# Designing a minibinder for a DUF2795 domain-containing protein

Our target is a DUF2795 domain-containing protein from Micrococcaceae.

Here is the target sequence: MSTTTAVWNRALDFDALPEATSPGDIALRDVLTFHEAVRRDGLVSAIEDHLEDDEFPLPRVLAGYEYLGLDDVAEAITEARSRYVAADDDEETLEDLAREVDPTYELEDEDLSQALEGRLDKDPEDFDPVR

And here is our starting binder: SPEYLSAEELLKGIEVLISQKGKISEEEIEERLREMGLNEKEVKTAMFFIRYPEYLDVGLRSFVEKVIERREREQ

The predicted pose of the binder on its target:
């Protein structure tokens, strides 16, 4: 198992990544949590769920994307958030928005894995050691 | 010597450096972190909090506790 794969897998397993863990692992967990929500429900729905989420607040999630060098994706999320707020909970507007905006999130698991590998190469001290 | 900053002093020192972001270079911030007693690995990690202060509430205290533990082991 590669170092990148091991770090990715433990970020998905909160029991394997206890409280007081390294900041790169925390950032990866934030990004993977939001990424999974986008893949499951679409970008607009993920934003709606995370806008007032105390455990995974959207501003911190965005910083996690920037930390991983995914600035274009962070920009897409920021734009979608602005559009979501402007829709003012109007259901028909939100449905139209989702169709227009959800495809602007362009990130596959492989792209995210490559971003993680790049950060691990640059700043390995930001992550807990892998056995 | 004051090189043995308490956990609270380390926390406050890092928060001061965050407030100086944009006013002094990252290279100068790194030097000040070394002067606070951080080793090279710890300086790199502290720079994470300098660059991404959104993470202060979830990781800084834990990081500082690890610095204290490392210093105690080296005593």
């Amino acid at each position: 198992m590669s170092t990148t794969t091991a770090v990715w897998n433990r970020a998905l397993d909160f029991d394997a990544l206890p409280e007081a863990t390294s900041p790169g692992d925390i950032a990866l967990r934030d990004v993977l949590t939001f990424h999974e929500a986008v893949r499951r429900d679409g970008l607009v729905s993920a934003i709606e769920d995370h806008l007032e989420d105390d455990e995974f607040p959207l501003p911190r999630v965005l910083a996690g994307y920037e930390y991983l060098g995914l600035d274009d994706v962070a920009e897409a999320i920021t734009e979608a958030r602005s559009r979501y707020v402007a829709a003012d909970d109007d259901e028909e507007t939100l449905e139209d928005l989702a169709r227009e905006v959800d495809p602007t999130y362009e990130l596959e698991d492989e792209d995210l894995s490559q971003a993680l590998e790049g950060r691990l190469d640059k700043d390995p001290e930001d992550f807990d050691p892998v056995r | 010597s004051p090189e043995y900053l308490s956990a609270e002093e380390l926390l406050k020192g890092i928060e001061v450096l965050i407030s100086q972001k944009g006013k002094i270079s990252e290279e100068e911030i790194e030097e000040r972190l070394r002067e606070m007693g951080l080793n090279e690995k710890e300086v790199k990690t502290a720079m994470f909090f300098i660059r991404y202060p959104e993470y202060l509430d979830v990781g800084l205290r834990s990081f500082v506790e690890k610095v204290i533990e490392r210093r105690e082991r080296e005593q």

Every structure and binding effect we discuss is a computed estimate that only experiments could confirm.

## 1. Lys44→Leu

Per the model, Lys44→Leu probably lowers affinity for the target. Lys44, in the binder's third helix, rests against the target's Glu125, whereas leucine only grazes Glu125 and Asp126. A long, positive side chain presumably suits this acidic patch better than a shorter, greasy one. We keep the starting design.

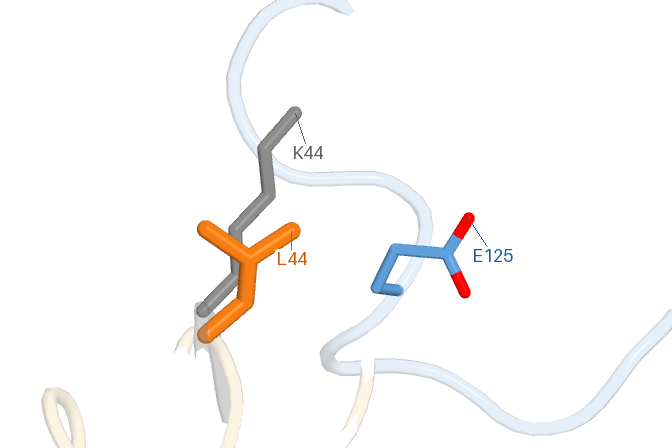
Lys44→Leu beside the target's Glu125, with the old side chain in gray, the new one in orange and target residues in blue. Here and below, any dashes link polar atoms that lie close in one sampled model; only those that persist from model to model count as bonds in the text.

## 2. Val58→Ile

The Val58→Ile mutation is predicted to compromise affinity. Either residue at this binder loop position touches the target's Ile26 and Arg60, but with isoleucine, the binder's nearby Tyr55 loses its packing against the target's Gly64. Perhaps the extra methyl group nudges a snug loop out of place. Valine stays.

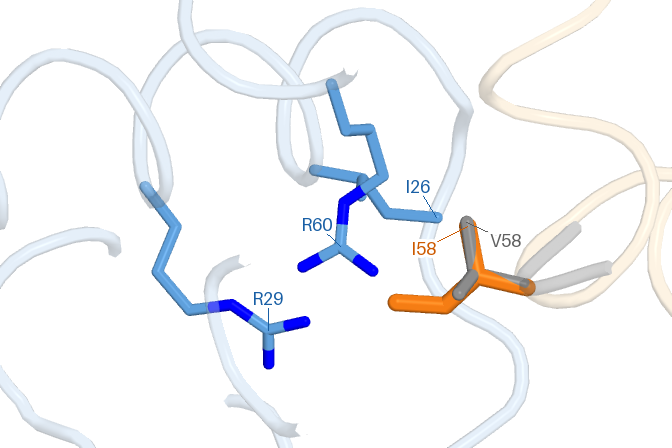
Val58→Ile with the target's Ile26, Arg29 and Arg60.

## 3. Phe49→Leu

Now, when it comes to Phe49→Leu, predicted binding gets worse. Phe49, in the binder's third helix, lies against the target's Pro23, which leucine hardly reaches. Aromatic faces pair well with proline rings, so being hydrophobic may not be enough here. We keep phenylalanine.

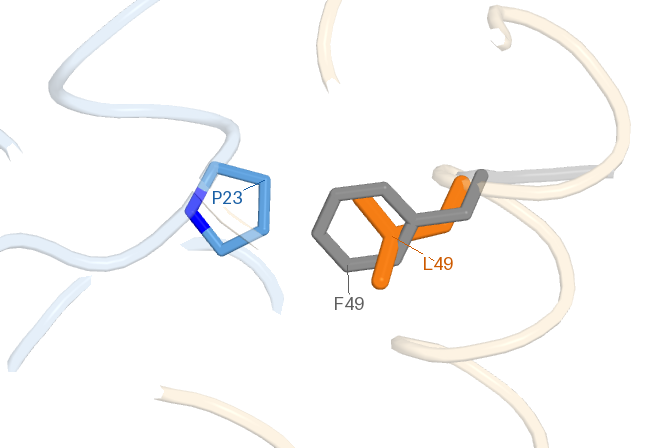
Phe49→Leu next to the target's Pro23.

## 4. Phe48→Gly

For Phe48→Gly, the computed effect on binding is strongly unfavorable. From the same binder helix, Phe48 contacts the target's Pro23 and Tyr67. With glycine, the model cannot place the binder reliably. Removing the ring probably empties a central hydrophobic contact, and glycine may also loosen the helix. We drop this design.

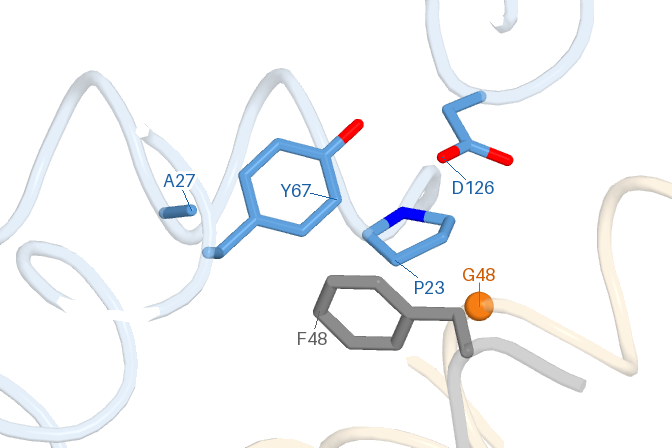
Phe48→Gly with the target's Pro23, Ala27, Tyr67 and Asp126.

## 5. Phe48→Asp

Following Phe48→Asp, the binder is expected to hold the target far less tightly. Again, no dependable bound arrangement emerges. Aspartate is small and charged, which likely makes it a poor substitute for a ring nestled against the target's Pro23 and Tyr67. Phe48 remains.

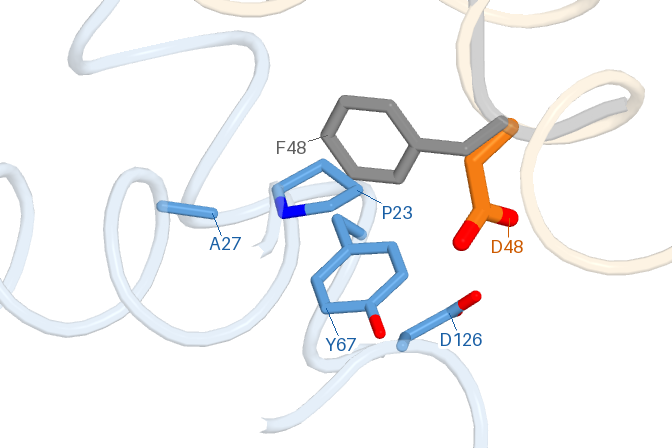
Phe48→Asp, overlaid on the earlier pose, with the target's Pro23, Ala27, Tyr67 and Asp126.

## 6. Tyr55→Arg

Per the model, Tyr55→Arg probably lowers affinity sharply. Consider how much this binder loop residue does. It sits against the target's Ile26, Ala27, Arg60, Ala63 and Gly64, and it hydrogen-bonds to Asp30 and to the backbone of Arg60 and Gly64.

Arginine could in principle pair with that aspartate, yet the binder's placement becomes uncertain. A flexible, charged chain apparently cannot stand in for the ring and its hydroxyl. We keep tyrosine.

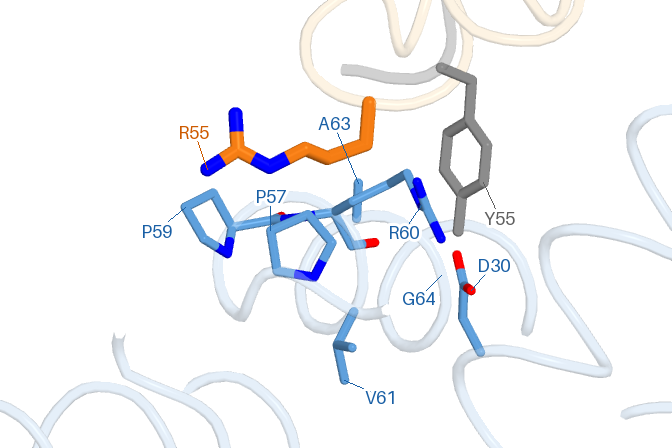
Tyr55→Arg, overlaid on the earlier pose, with target residues including Asp30, Arg60, Ala63 and Gly64.

## 7. Tyr55→His

The Tyr55→His mutation severely compromises predicted affinity, and again the model finds no convincing complex. Histidine offers an aromatic ring and can form hydrogen bonds, but it is shorter and more polar. It plausibly cannot fill the site while also reaching the target's Asp30. The starting design is still the best design so far.

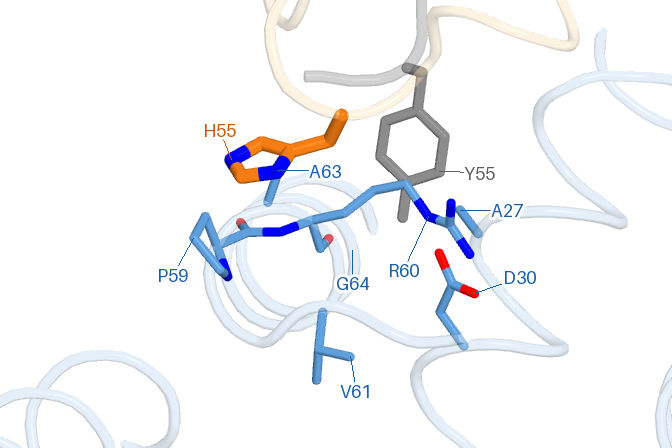
Tyr55→His, overlaid on the earlier pose, with target residues including Ala27, Asp30, Arg60 and Gly64.

## 8. Ile18→Val

When it comes to Ile18→Val, predicted binding gets much better. This position is in the binder's first helix, and neither residue makes lasting contact with the target. Elsewhere, the binder's Tyr55 now also nestles against the target's Asp30.

Trimming a methyl group might let the binder's helices settle differently, but the contacts do not really explain a gain this large. We carry Val18 forward in the best design so far.

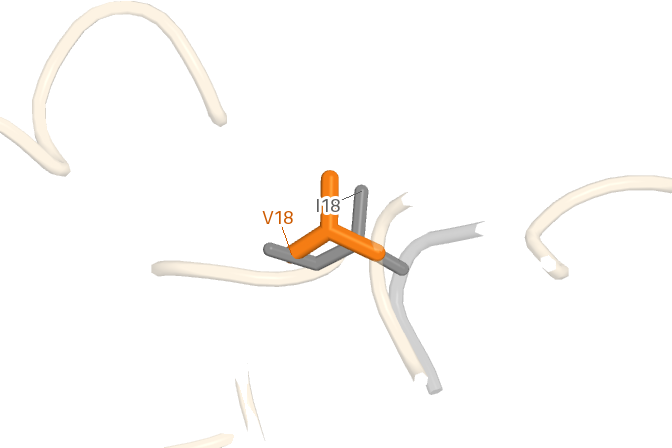
Ile18→Val, with no target residue near enough to be drawn.

## 9. Tyr52→Asp

For Tyr52→Asp, the modelled effect is strongly unfavorable. In the best design so far, this binder loop tyrosine covers the target's Ala63, Glu66 and Tyr67. With aspartate, we have no trustworthy picture of the complex. The mutation removes a broad aromatic surface and would put a negative charge near that glutamate, and either could be responsible. Tyr52 stays.

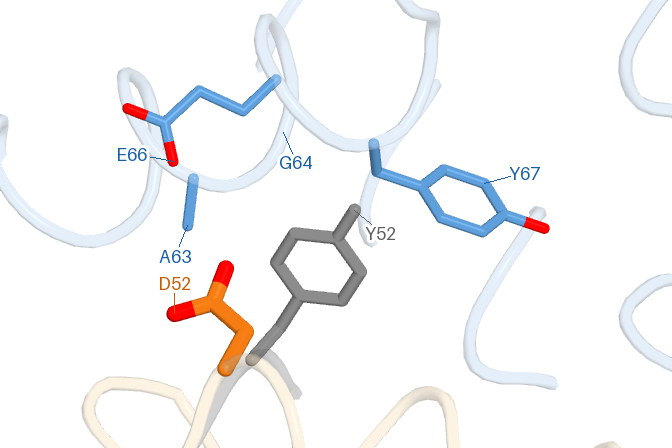
Tyr52→Asp, overlaid on the earlier pose, with the target's Ala63, Gly64, Glu66 and Tyr67.

## 10. Glu54→Ser

Following Glu54→Ser, the binder is predicted to grip the target less tightly. Glu54, in the binder's loop, leans on the target's Arg60 and Ala63, while serine keeps only the contact with Arg60. We do not see a salt bridge, but losing a negative charge beside that arginine could still matter. We keep glutamate.

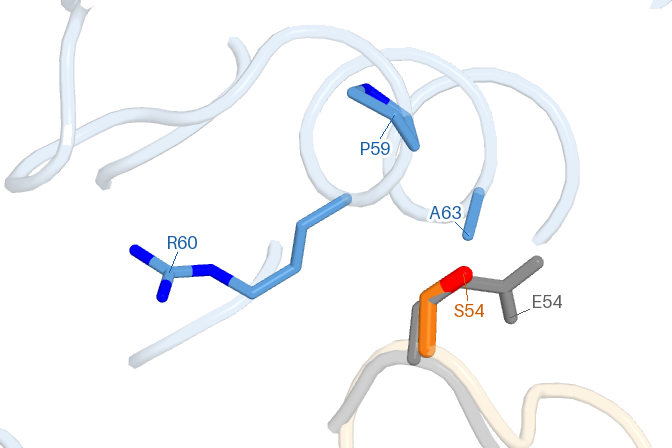
Glu54→Ser with the target's Pro59, Arg60 and Ala63.

## 11. Lys41→Glu

Per the model, Lys41→Glu probably leaves affinity about the same. From the binder's third helix, both side chains merely brush the target's Glu125. Such a peripheral position seems to tolerate even a charge reversal. With nothing gained, we keep lysine.

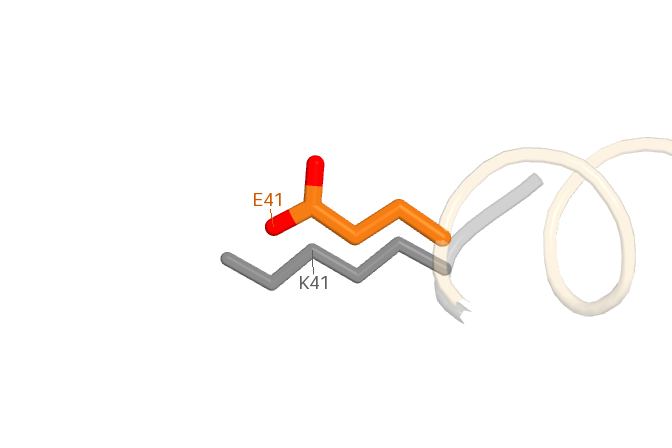
Lys41→Glu, with no target residue close enough to appear.

## 12. Thr45→Val

The Thr45→Val mutation boosts predicted affinity. In the best design so far, Thr45, on the binder's third helix, touches the target's Pro23 and hydrogen-bonds to its Asp126. Valine has nearly the same shape, with a methyl replacing the hydroxyl. It gives up the hydrogen bond, keeps Pro23 and adds contact with the target's Glu125. Meanwhile, the binder's Lys41 takes over from Lys44 in resting against Glu125.

Nonpolar packing beside the proline may be worth more than a hydrogen bond that competes with water. Val45 joins Val18 in the best design so far.

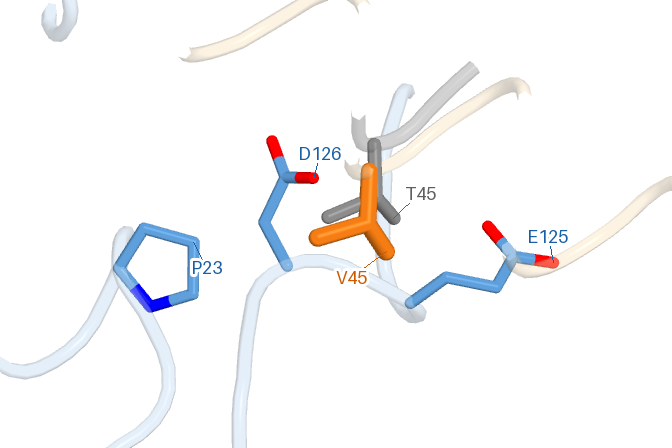
Thr45→Val with the target's Pro23, Glu125 and Asp126.

## 13. Tyr55→Pro

Now, with Tyr55→Pro, predicted binding gets far worse, and the model cannot settle on a bound position. Proline has no hydroxyl to offer the target's Asp30, lacks the reach to fill the space around Ala27 and Gly64, and may bend the binder's loop. Together with arginine and histidine, it suggests that this site needs tyrosine's particular shape and chemistry. We keep Tyr55.

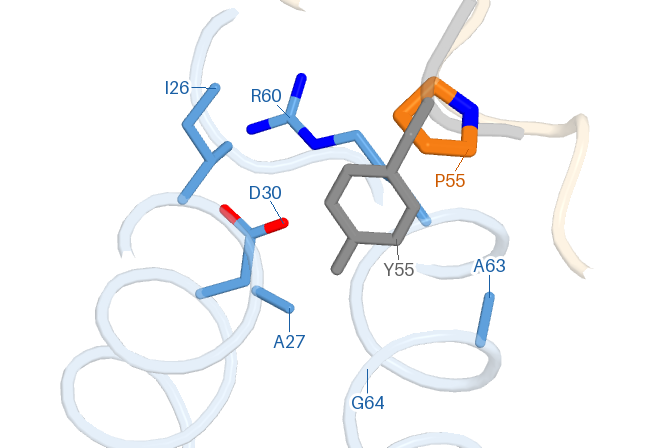
Tyr55→Pro, overlaid on the earlier pose, with the target's Ile26, Ala27, Asp30, Arg60, Ala63 and Gly64.

## 14. Glu54→Asp

For Glu54→Asp, the computed effect is roughly neutral. The shorter side chain stays against the target's Arg60 and trades Ala63 for the target's Pro59. Recall that serine also lost Ala63, and fared worse. That comparison suggests the negative charge near Arg60 matters more than the alanine contact. Glu54 remains.

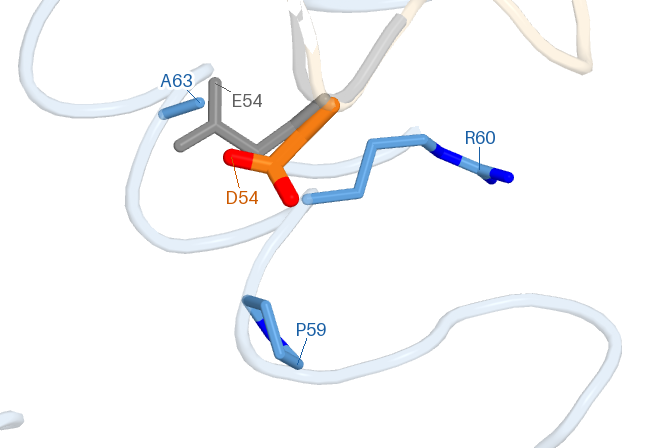
Glu54→Asp with the target's Pro59, Arg60 and Ala63.

## 15. Gly59→Ser

Following Gly59→Ser, the binder is expected to hold on about as tightly as the best design so far. Gly59, in the binder's fourth helix, scarcely meets the target's Ile26. Serine hydrogen-bonds to the backbone of the target's Thr21 and touches its Pro23, but the binder's Phe48 loses contact with the target's Ala27. The gains and the loss may simply cancel. We keep glycine.

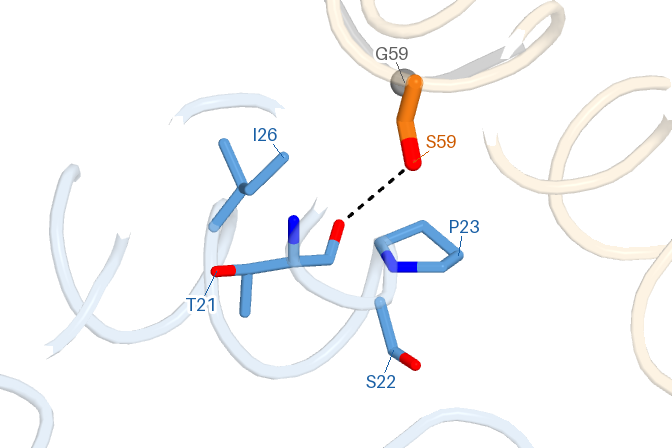
Gly59→Ser with the target's Thr21, Ser22, Pro23 and Ile26.

## 16. Phe48→Gln

Per the model, Phe48→Gln probably lowers affinity by a wide margin. Phenylalanine sits against the target's Pro23, Ala27 and Tyr67. With glutamine, the binder docks differently, and the new side chain hydrogen-bonds to the backbone of the target's His50 and Leu58 while touching its Leu51, Pro57 and Pro59.

Those new contacts evidently do not compensate. As with glycine and aspartate, the likely problem is losing the large hydrophobic ring that anchors the original arrangement. We keep Phe48.

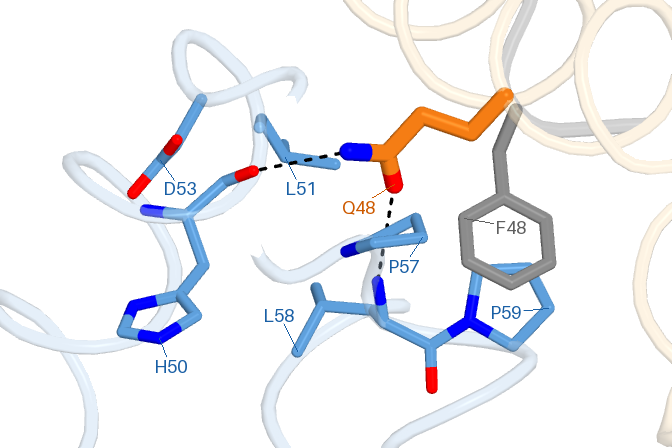
Phe48→Gln, with the old binder overlaid on the new pose, near target residues including His50, Leu51, Pro57, Leu58 and Pro59.

## What this target wants from a binder

The best design overall carries Ile18→Val and Thr45→Val. It has a confidently modelled interface and is predicted to bind far better than our starting point.

Here is its sequence: SPEYLSAEELLKGIEVLVSQKGKISEEEIEERLREMGLNEKEVKVAMFFIRYPEYLDVGLRSFVEKVIERREREQ

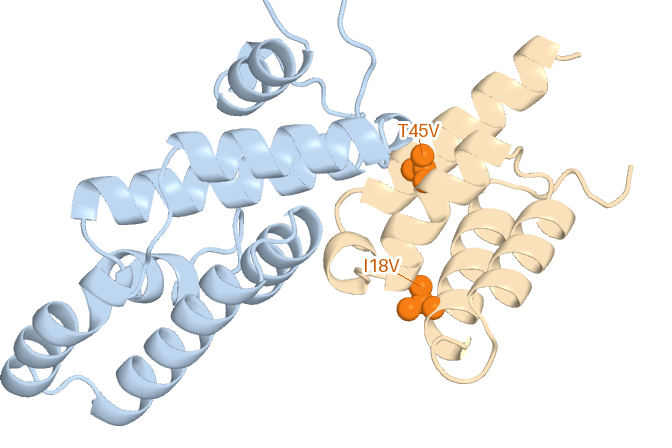
The whole final complex, with the target in pale blue, the binder in pale orange and the side chains that differ from the start as orange spheres.

The predictions favor an interface built on the binder's aromatic residues. Tyr55 fills the site among the target's Ile26, Ala27, Arg60, Ala63 and Gly64 and hydrogen-bonds to Asp30. Phe48 lies against the target's Pro23, Ala27 and Tyr67, and Tyr52 against its Glu66 and Tyr67. Every replacement tried at these binder positions brings a large predicted loss.

Around that core, the model prefers phenylalanine at binder position 49 and valine at 45, both against the target's Pro23. It also favors valine at 58 and an acidic residue at 54, near the target's Arg60. Lysine does better than leucine at 44, while 41 and 59 tolerate the substitutions tried. The binder's Lys66 forms a salt bridge with the target's Asp128, though its importance is untested. Away from the interface, valine at binder position 18 is strongly favored, for reasons that remain unclear.

Finally, the predictions argue against swapping the aromatic anchors for small or polar residues, adding bulk at binder position 58, or giving up the negative charge at 54.